# Reading an antibody interface with ThiS

The target is the sulfur carrier protein ThiS from Oceanospirillaceae.

Target sequence: MRLIINGEPYECRVYPGSLLALLQQLGFLSDDATAFSMRFVVALNQHIISSSRYASTALQEDDCIDVLSVITGG

Starting antibody Fv, with heavy chain (HC) and light chain (LC) each numbered sequentially: VH: QVQLVQSGAEVKKPGASVKVSCKASGYTSTKNWIHWVRQAPGQGLEWIGKIYPLVGLDHFNQKFEDRATLTVDRSTSTVYMELSSLRSEDTAVYYCAKQKGTALAYWGQGTTVTVSS VL: DIQMTQSPSSLSASVGDRVTITCRTSGNVGFLLAWYQQKPGKAPKLLIYNADTLADAVPSRFSGSGSGTDYTLTISSLQPEDFATYYCQHNSGSPWTFGGGTKVEIK

Structure prediction before any mutation:
Amino acid sequence: MRLIINGEPYECRVYPGSLLALLQQLGFLSDDATAFSMRFVVALNQHIISSSRYASTALQEDDCIDVLSVITGG
Amino acid sequence: QVQLVQSGAEVKKPGASVKVSCKASGYTSTKNWIHWVRQAPGQGLEWIGKIYPLVGLDHFNQKFEDRATLTVDRSTSTVYMELSSLRSEDTAVYYCAKQKGTALAYWGQGTTVTVSS
Amino acid sequence: DIQMTQSPSSLSASVGDRVTITCRTSGNVGFLLAWYQQKPGKAPKLLIYNADTLADAVPSRFSGSGSGTDYTLTISSLQPEDFATYYCQHNSGSPWTFGGGTKVEIK
């Protein structure tokens, strides 16, 4: 599966299973992800995905994932 | 062209701390992980940890969790690794490396840290 | 944590030889495995990522293969510049870990 993460191609040979699993694999969330960081938000194809939906959000070929700061400044 | 330039060699006594810098030169983004890897004389590569500079999120090898600190200065595109309570076995070359995709594509030149009494 | 067992730890080979280095992981890393080359006094250089994909400007004599827990780096015809130490590394979860290395020496 090919994704675009923060504007760069990212290739997975194995489908992670969900946006949550991808974020854990990337190191943004721990494996026991019972509490989510408030330091970033995630956009999937330019739509903000709330952290409560990470586990139920599927990924498709060529999906664009952006990790954004909640403090964007000016 | 991404280049990572590290601070110069350090000589320290046991019990001291060392702070190594890693500055990205050329065009770079805070949206990539910066990793720290060390190599003791005649030994293999040992992963210390990583930081995501955009938000300051870090992870460590549990071996270093109590002694290592990663910080970032986004204005200068510089990441710092500090290792405290130094011992002679901390003598090593310390590398920073920038992740691209799933691997460490860009490496600093290394910083030699020597811990001797 | 996933442990990496790299074998052999060293080998001697002649120019033109086919060299095979293996990396065995304690758990499935899902092709999230890379290979690095390191020469004395230099930083490691990425050769292979995602188990089998050549990094930019890496000669085609290098290839990677494997899946699950068993991975292989192959040099199809060893060249003089290939005498170095090779490391495997996984990035399936945290922490990232390196294999113990394989030193390739002139026979």

All structures and effects on binding described here come from a prediction model, not from laboratory measurement.

## HC CDR-H2 and LC CDR-L1

What does HC p.Lys50Tyr/p.Val55Glu do to the starting design? HC Lys50 grazes target Leu26 and Gly27, while HC Val55 rests against target Arg39 and Ser69.

Prediction: The calculation strongly disfavors this mutant and finds no reliable binding arrangement. Glutamate might seem a natural partner for target Arg39, but burying its charge could be costly. Either mutation may be responsible.

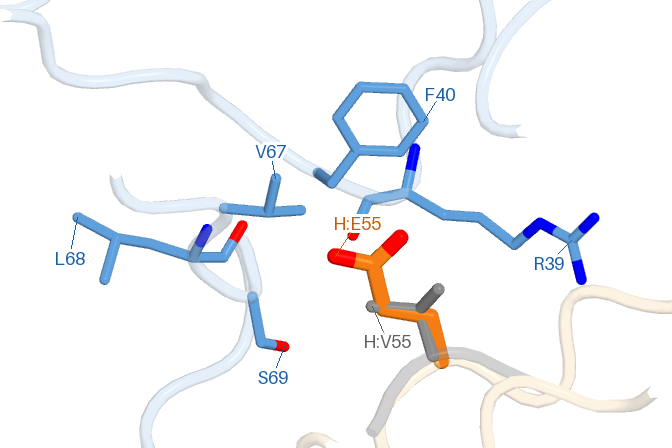
HC p.Val55Glu is overlaid on the earlier pose near target Arg39, Phe40 and Val67 to Ser69, with the old side chain gray, the new one orange and target residues blue. Here and below, any dashes link polar atoms that lie close in one sampled model; a bond that most other predictions lack is treated as absent in the text.

How does HC p.Val55Asp with LC p.Gly30Tyr compare? It replaces the same valine with a shorter acid and enlarges a glycine that only brushes target Val14.

Prediction: This pair is also heavily disfavored, with no dependable pose. Lost nonpolar packing or crowding by the new ring could explain it.

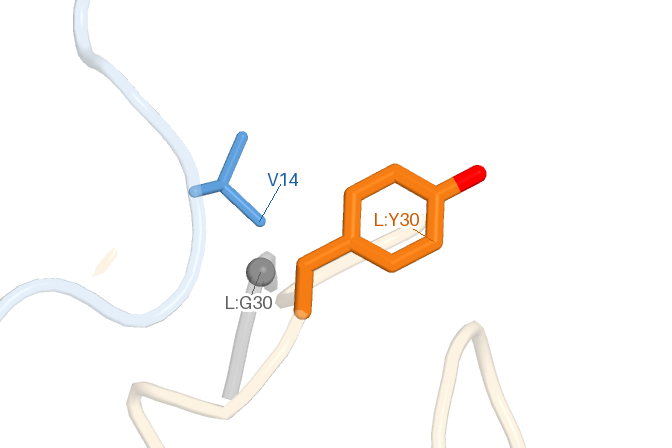
LC p.Gly30Tyr is overlaid on the earlier pose beside target Val14.

What follows from LC p.Phe31Tyr, which adds a hydroxyl to a ring lying against target Arg13 and Val14?

Prediction: The mutant is favored by the calculation and becomes the running best. LC Tyr31 keeps both contacts, and HC Asn32 gains a hydrogen bond to target Glu8. Tyrosine may suit a partly exposed spot beside arginine, though the local contacts do not explain the gain.

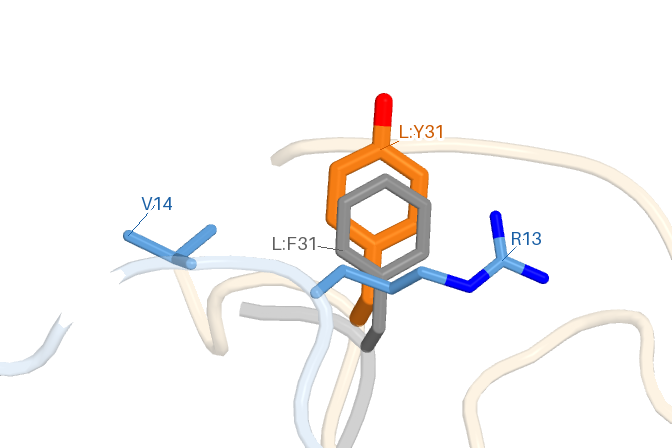
LC p.Phe31Tyr is shown with target Arg13 and Val14.

## Around the HC loops and their LC neighbors

What happens with HC p.Val55Asp/p.Gly101Tyr? In the running best, HC Val55 contacts target Phe40, and HC Gly101, in CDR-H3, skims target Pro9 and Tyr10.

Prediction: It is strongly disfavored, and the model cannot place the antibody with confidence. An acid may be a poor neighbor for target Phe40, but a glycine is again enlarged at the same time.

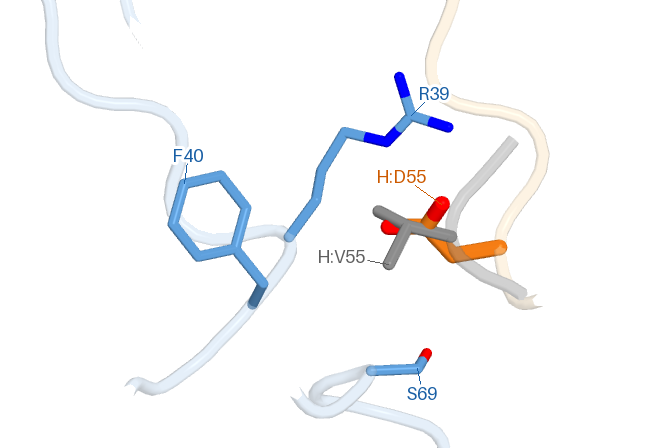
HC p.Val55Asp is overlaid on the earlier pose near target Arg39, Phe40 and Ser69.

How does HC p.Tyr52Lys/p.Leu57Thr with LC p.Gly93Lys fare? HC Tyr52 hydrogen-bonds to target Asn6 and, like HC Leu57, leans on target Phe28. LC Gly93 lightly touches target Gln25.

Prediction: The calculation disfavors it by a wide margin, leaving no credible pose. Stripping nonpolar surface from around target Phe28 is one plausible cause.

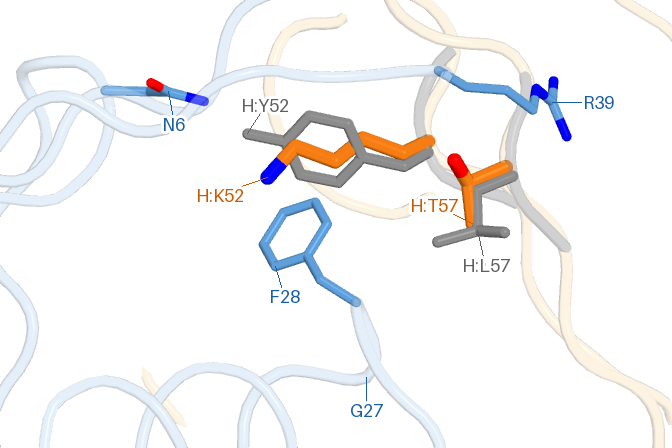
HC p.Tyr52Lys/p.Leu57Thr is overlaid on the earlier pose near target Asn6, Gly27, Phe28 and Arg39.

What about HC p.Leu54Trp/p.Leu57Asn/p.Thr102Asn? HC Leu54 grazes target Asn6, Val67 and Ser69, HC Leu57 contacts target Phe28, and HC Thr102 sits against target Tyr10.

Prediction: The trio is strongly disfavored. Yet HC Trp54 meets target Asn6 and Leu68, HC Asn57 hydrogen-bonds to the target Phe28 backbone, and HC Asn102 bonds to target Tyr10 and the Glu11 backbone. LC Asn50 trades its bond with target Glu11 for one with Arg13. New hydrogen bonds may not repay the cost of removing water from polar groups.

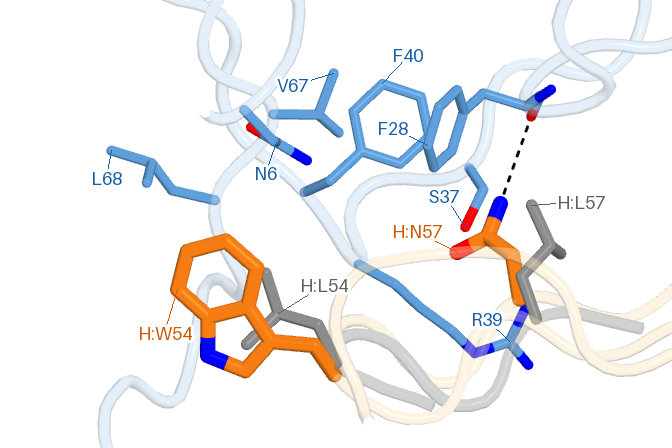
HC p.Leu54Trp/p.Leu57Asn is shown near target Asn6, Phe28, Arg39 and Leu68.

What is the effect of HC p.Gly56Val with LC p.Tyr31Asn? The glycine's backbone hydrogen-bonds to target Arg39, and the tyrosine covers target Arg13 and Val14.

Prediction: No trustworthy pose emerges, and the mutant is heavily disfavored. Valine may distort a turn that needs glycine, while asparagine offers less packing surface than a ring.

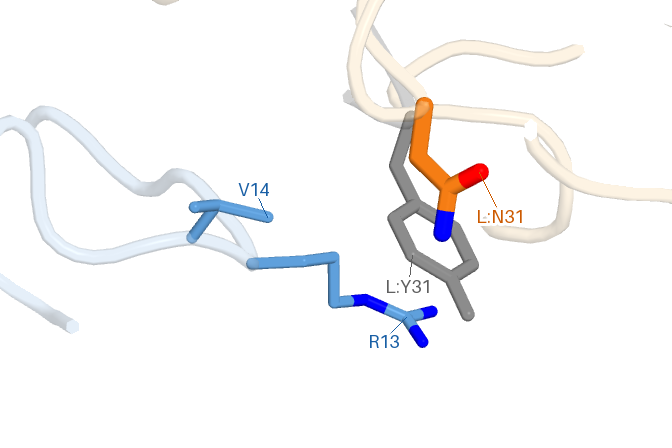
LC p.Tyr31Asn is overlaid on the earlier pose beside target Arg13 and Val14.

Where does HC p.Tyr52Phe with LC p.Asp52Glu lead? HC Tyr52 engages target Asn6 and Phe28, while LC Asp52, in CDR-L2, forms a salt bridge with target Arg13.

Prediction: Although conservative, the pair is strongly disfavored by the calculation and yields no reliable pose. Phenylalanine lacks the hydroxyl to bond with target Asn6, and glutamate's extra length may misplace the charge.

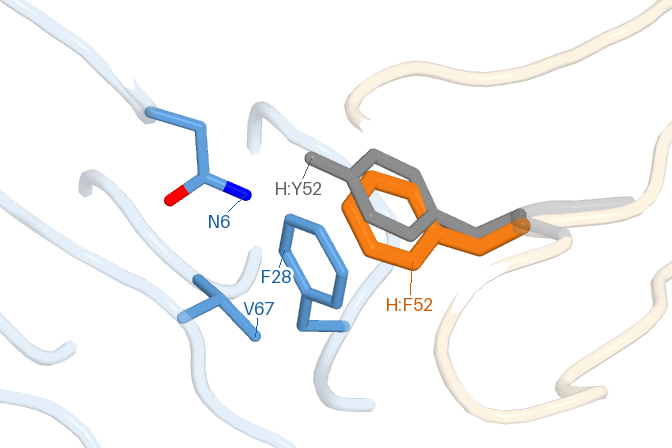
HC p.Tyr52Phe is shown with target Asn6, Phe28 and Val67.

What comes of HC p.His59Phe with LC p.Tyr31Ile? The histidine hydrogen-bonds to the target Gly27 backbone, and the tyrosine lies against target Arg13 and Val14.

Prediction: The calculation strongly disfavors the combination and settles on no convincing arrangement. Phenylalanine cannot replace histidine's hydrogen bond, and isoleucine lacks a flat face for the arginine. Either could matter.

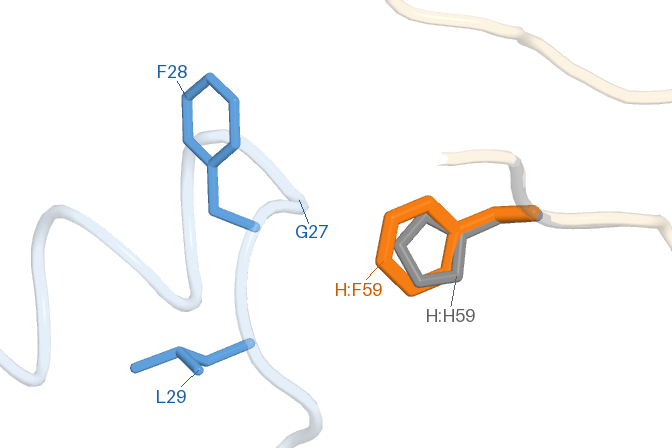
HC p.His59Phe is overlaid on the earlier pose near target Gly27, Phe28 and Leu29.

## HC CDR-H1 and the target's Leu26 to Phe28 stretch

How is HC p.Thr28Pro/p.Trp33Phe/p.Leu57Tyr received? HC Thr28 has no lasting target contact here. HC Trp33 covers target Leu26 to Phe28 and hydrogen-bonds to the Leu26 backbone, while HC Leu57 touches target Phe28.

Prediction: It is heavily disfavored. HC Phe33 keeps target Gly27 and Phe28 but loses Leu26, HC Tyr57 meets target Phe40, and HC Pro28 stays clear. HC Lys50 and Gln99 gain bonds to the target backbone, while HC Asn32 and His59 lose their hydrogen bonds. The rearranged network apparently fails to compensate.

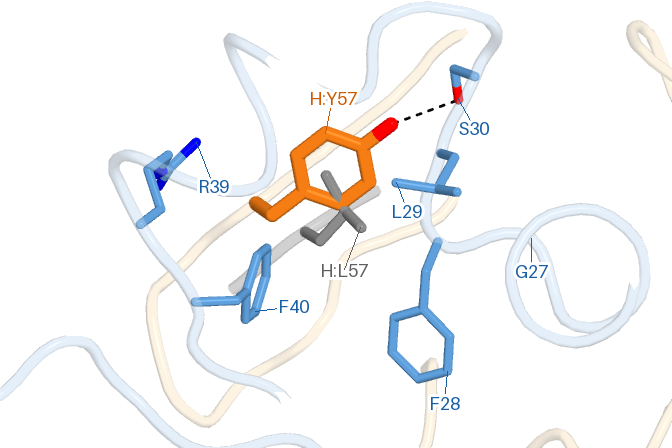
HC p.Leu57Tyr is shown with target Gly27 to Ser30, Arg39 and Phe40.

And HC p.Lys31Gln/p.Trp33Gln? HC Lys31 rests on target Asn6, and HC Trp33 spans target Leu26 to Phe28.

Prediction: This mutant is strongly disfavored, with no secure pose. Glutamine can donate a hydrogen bond, but probably cannot substitute for tryptophan's broad ring.

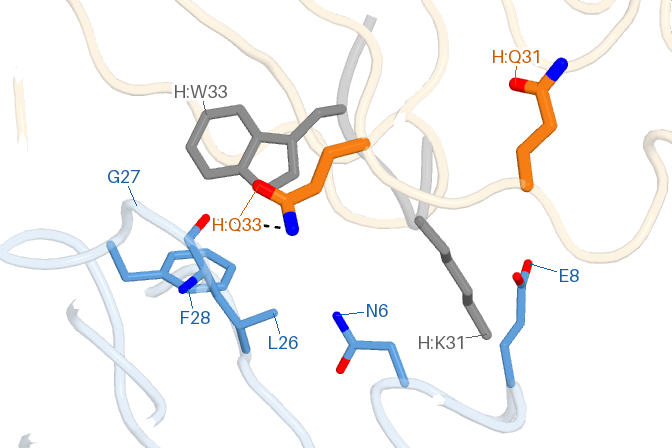
HC p.Lys31Gln/p.Trp33Gln is shown with target Asn6, Glu8 and Leu26 to Phe28.

## LC CDR-L2 and the target's Glu11 to Val14 stretch

What does LC p.Asn50Tyr do, given that the asparagine hydrogen-bonds to the target Glu11 backbone?

Prediction: The calculation disfavors it. LC Tyr50 retains that bond, lies against target Glu11 and Arg13, and bonds to Arg13 through its own backbone. However, LC Tyr31 loses target Val14, suggesting that the larger side chain disturbs its neighbor.

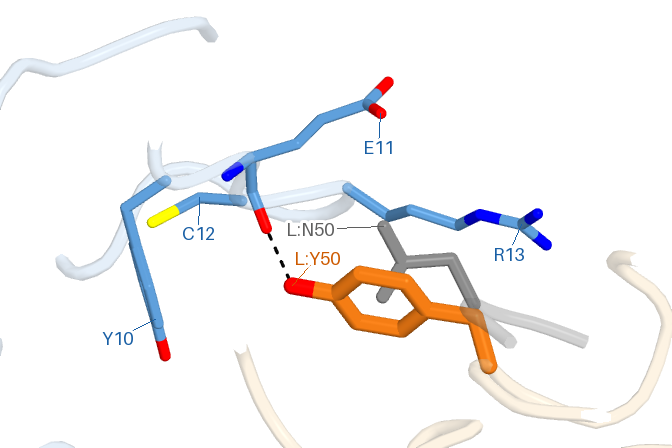
LC p.Asn50Tyr is shown with target Tyr10 to Arg13.

How does LC p.Leu33Phe/p.Thr53Arg fare? LC Leu33 makes no persistent target contact, and LC Thr53 just reaches target Arg13.

Prediction: Favored by the calculation, this mutant becomes the running best. LC Arg53 forms a salt bridge with target Glu11 and packs against Arg13 despite their like charges. LC Asn50 gains packing and a hydrogen bond with target Arg13. The salt bridge is a plausible benefit, but LC Phe33, still away from the target, could contribute indirectly.

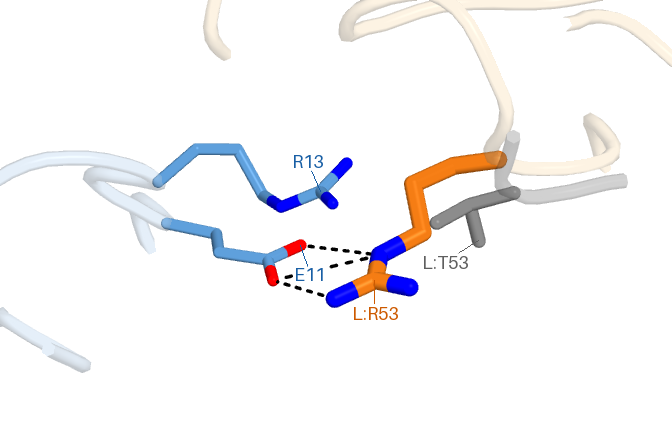
LC p.Thr53Arg is shown with target Glu11 and Arg13.

## The HC contact patch and the LC flank

What happens with HC p.Val55Tyr, where the valine now sits against target Ser69?

Prediction: On its own, this mutation is strongly disfavored and leaves no reliable pose. Together with the acidic replacements, it suggests a site suited to a small nonpolar side chain.

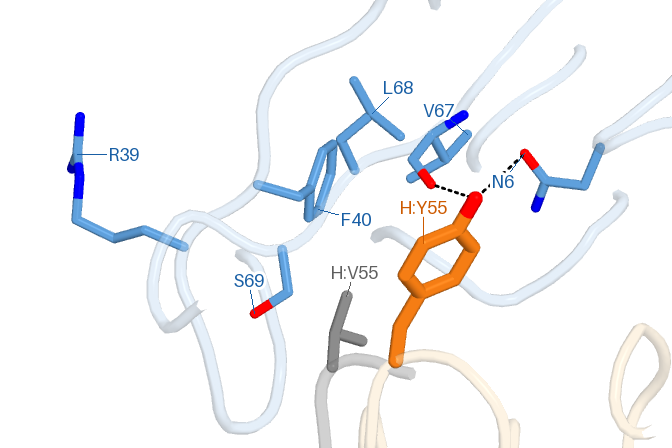
HC p.Val55Tyr is shown with target Asn6, Arg39, Phe40 and Val67 to Ser69.

What about HC p.Trp33Gln/p.Tyr52Ile/p.Leu54Met? Both original rings contact target Phe28, with HC Trp33 bonding to the target Leu26 backbone and HC Tyr52 to target Asn6. HC Leu54 touches target Ser69.

Prediction: The calculation heavily disfavors it and offers no dependable arrangement. Removing both rings probably dismantles the packing around target Phe28, and methionine's role cannot be separated.

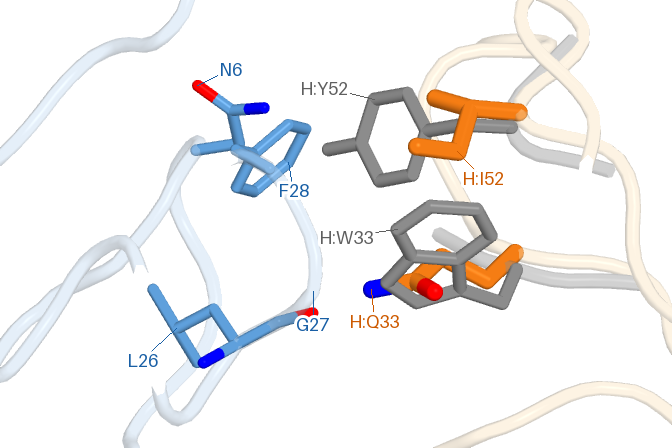
HC p.Trp33Gln/p.Tyr52Ile is overlaid on the earlier pose near target Asn6 and Leu26 to Phe28.

How does HC p.Tyr52Trp with LC p.Leu32Val/p.Asp52Glu compare? HC Tyr52 engages target Asn6 and Phe28, LC Leu32 rests on target Gln25, and LC Asp52 pairs with target Arg13.

Prediction: It is disfavored by a large margin, without a credible pose. All three mutations preserve general chemistry but alter size, so fit may be the problem.

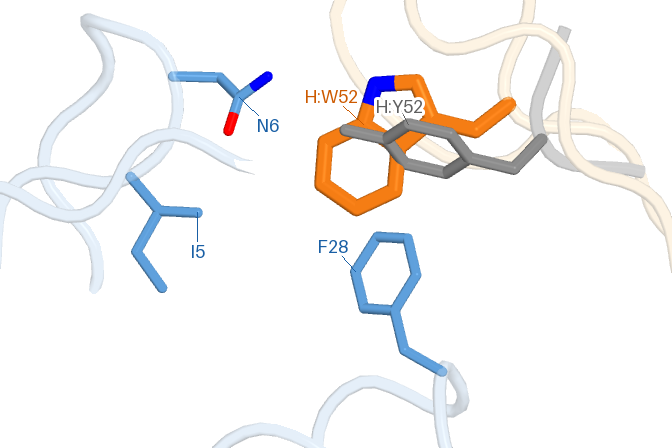
HC p.Tyr52Trp is shown with target Ile5, Asn6 and Phe28.

What follows from HC p.Leu57Val/p.Asp58Glu with LC p.Pro95Leu? HC Leu57 leans on target Phe28, while the other two residues have no steady contact.

Prediction: The calculation favors this mutant, making it the running best. HC Val57 contacts target Phe40, HC Val55 gains target Phe28, and HC Trp33 regains packing on target Leu26. A compact nonpolar residue may let the loop settle better, though HC Glu58 and LC Leu95 could help without touching the target.

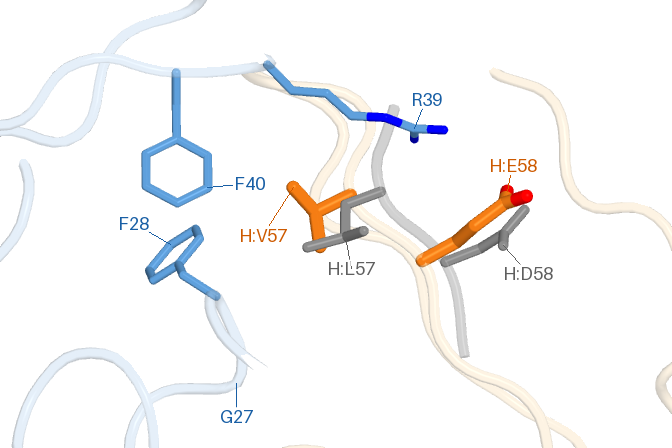
HC p.Leu57Val/p.Asp58Glu is shown with target Gly27, Phe28, Arg39 and Phe40.

What is the effect of LC p.Tyr31Arg, replacing the ring against target Arg13 and Val14?

Prediction: The mutation is disfavored by the calculation. LC Arg31 loses that packing and brings a positive charge near target Arg13, while HC Trp33 loses its packing on target Leu26. Unlike LC Arg53, it finds no acidic partner, which may leave the repulsion uncompensated.

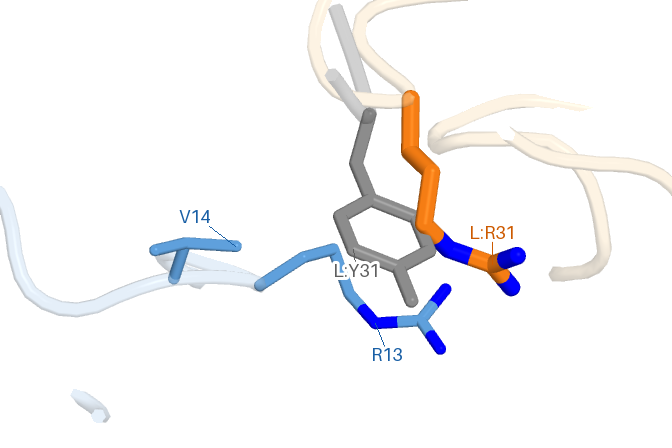
LC p.Tyr31Arg is shown with target Arg13 and Val14.

## What ThiS wants from a binder

The best design carries HC p.Leu57Val/p.Asp58Glu and LC p.Phe31Tyr/p.Leu33Phe/p.Thr53Arg/p.Pro95Leu. The calculation favors it strongly over the start and models its interface with confidence.

Final sequence: VH: QVQLVQSGAEVKKPGASVKVSCKASGYTSTKNWIHWVRQAPGQGLEWIGKIYPLVGVEHFNQKFEDRATLTVDRSTSTVYMELSSLRSEDTAVYYCAKQKGTALAYWGQGTTVTVSS VL: DIQMTQSPSSLSASVGDRVTITCRTSGNVGYLFAWYQQKPGKAPKLLIYNADRLADAVPSRFSGSGSGTDYTLTISSLQPEDFATYYCQHNSGSLWTFGGGTKVEIK

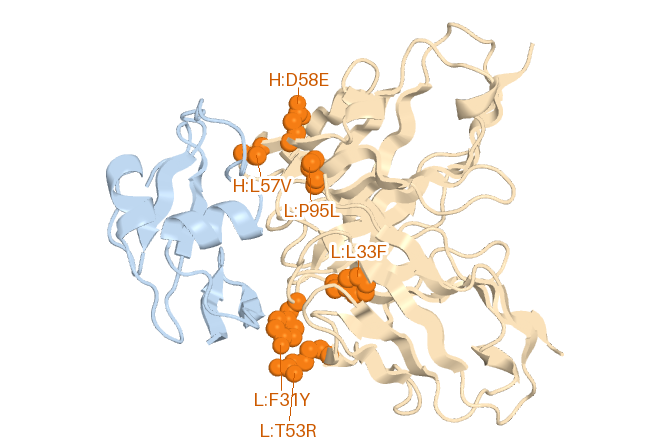
The final complex shows the target in pale blue, the binder in pale orange and the side chains changed from the start as orange spheres.

Around target Phe28, the predictions favor rings that also make hydrogen bonds: HC Trp33 to the target Leu26 backbone and HC Tyr52 to target Asn6. Beside them they favor compact nonpolar residues, with HC Val55 against target Phe28, Leu68 and Ser69, and HC Val57 against target Phe40. HC Gly56 and His59 supply hydrogen bonds to target Arg39 and Gly27. HC Thr28 and Asn32 bond to target Glu8, and HC Thr102 rests on target Tyr10.

On the LC side, the predictions favor Tyr31 over target Arg13 and Val14, a small Asn50, and complementary charges: LC Asp52 for target Arg13 and LC Arg53 for target Glu11. LC Leu32 covers target Gln25.

The clearest things to avoid, each modelled alone, are tyrosine at HC 55 or LC 50 and arginine at LC 31. The predictions also argue against acids at HC 55 and against replacing HC Trp33 or Tyr52, although those mutations always came with others.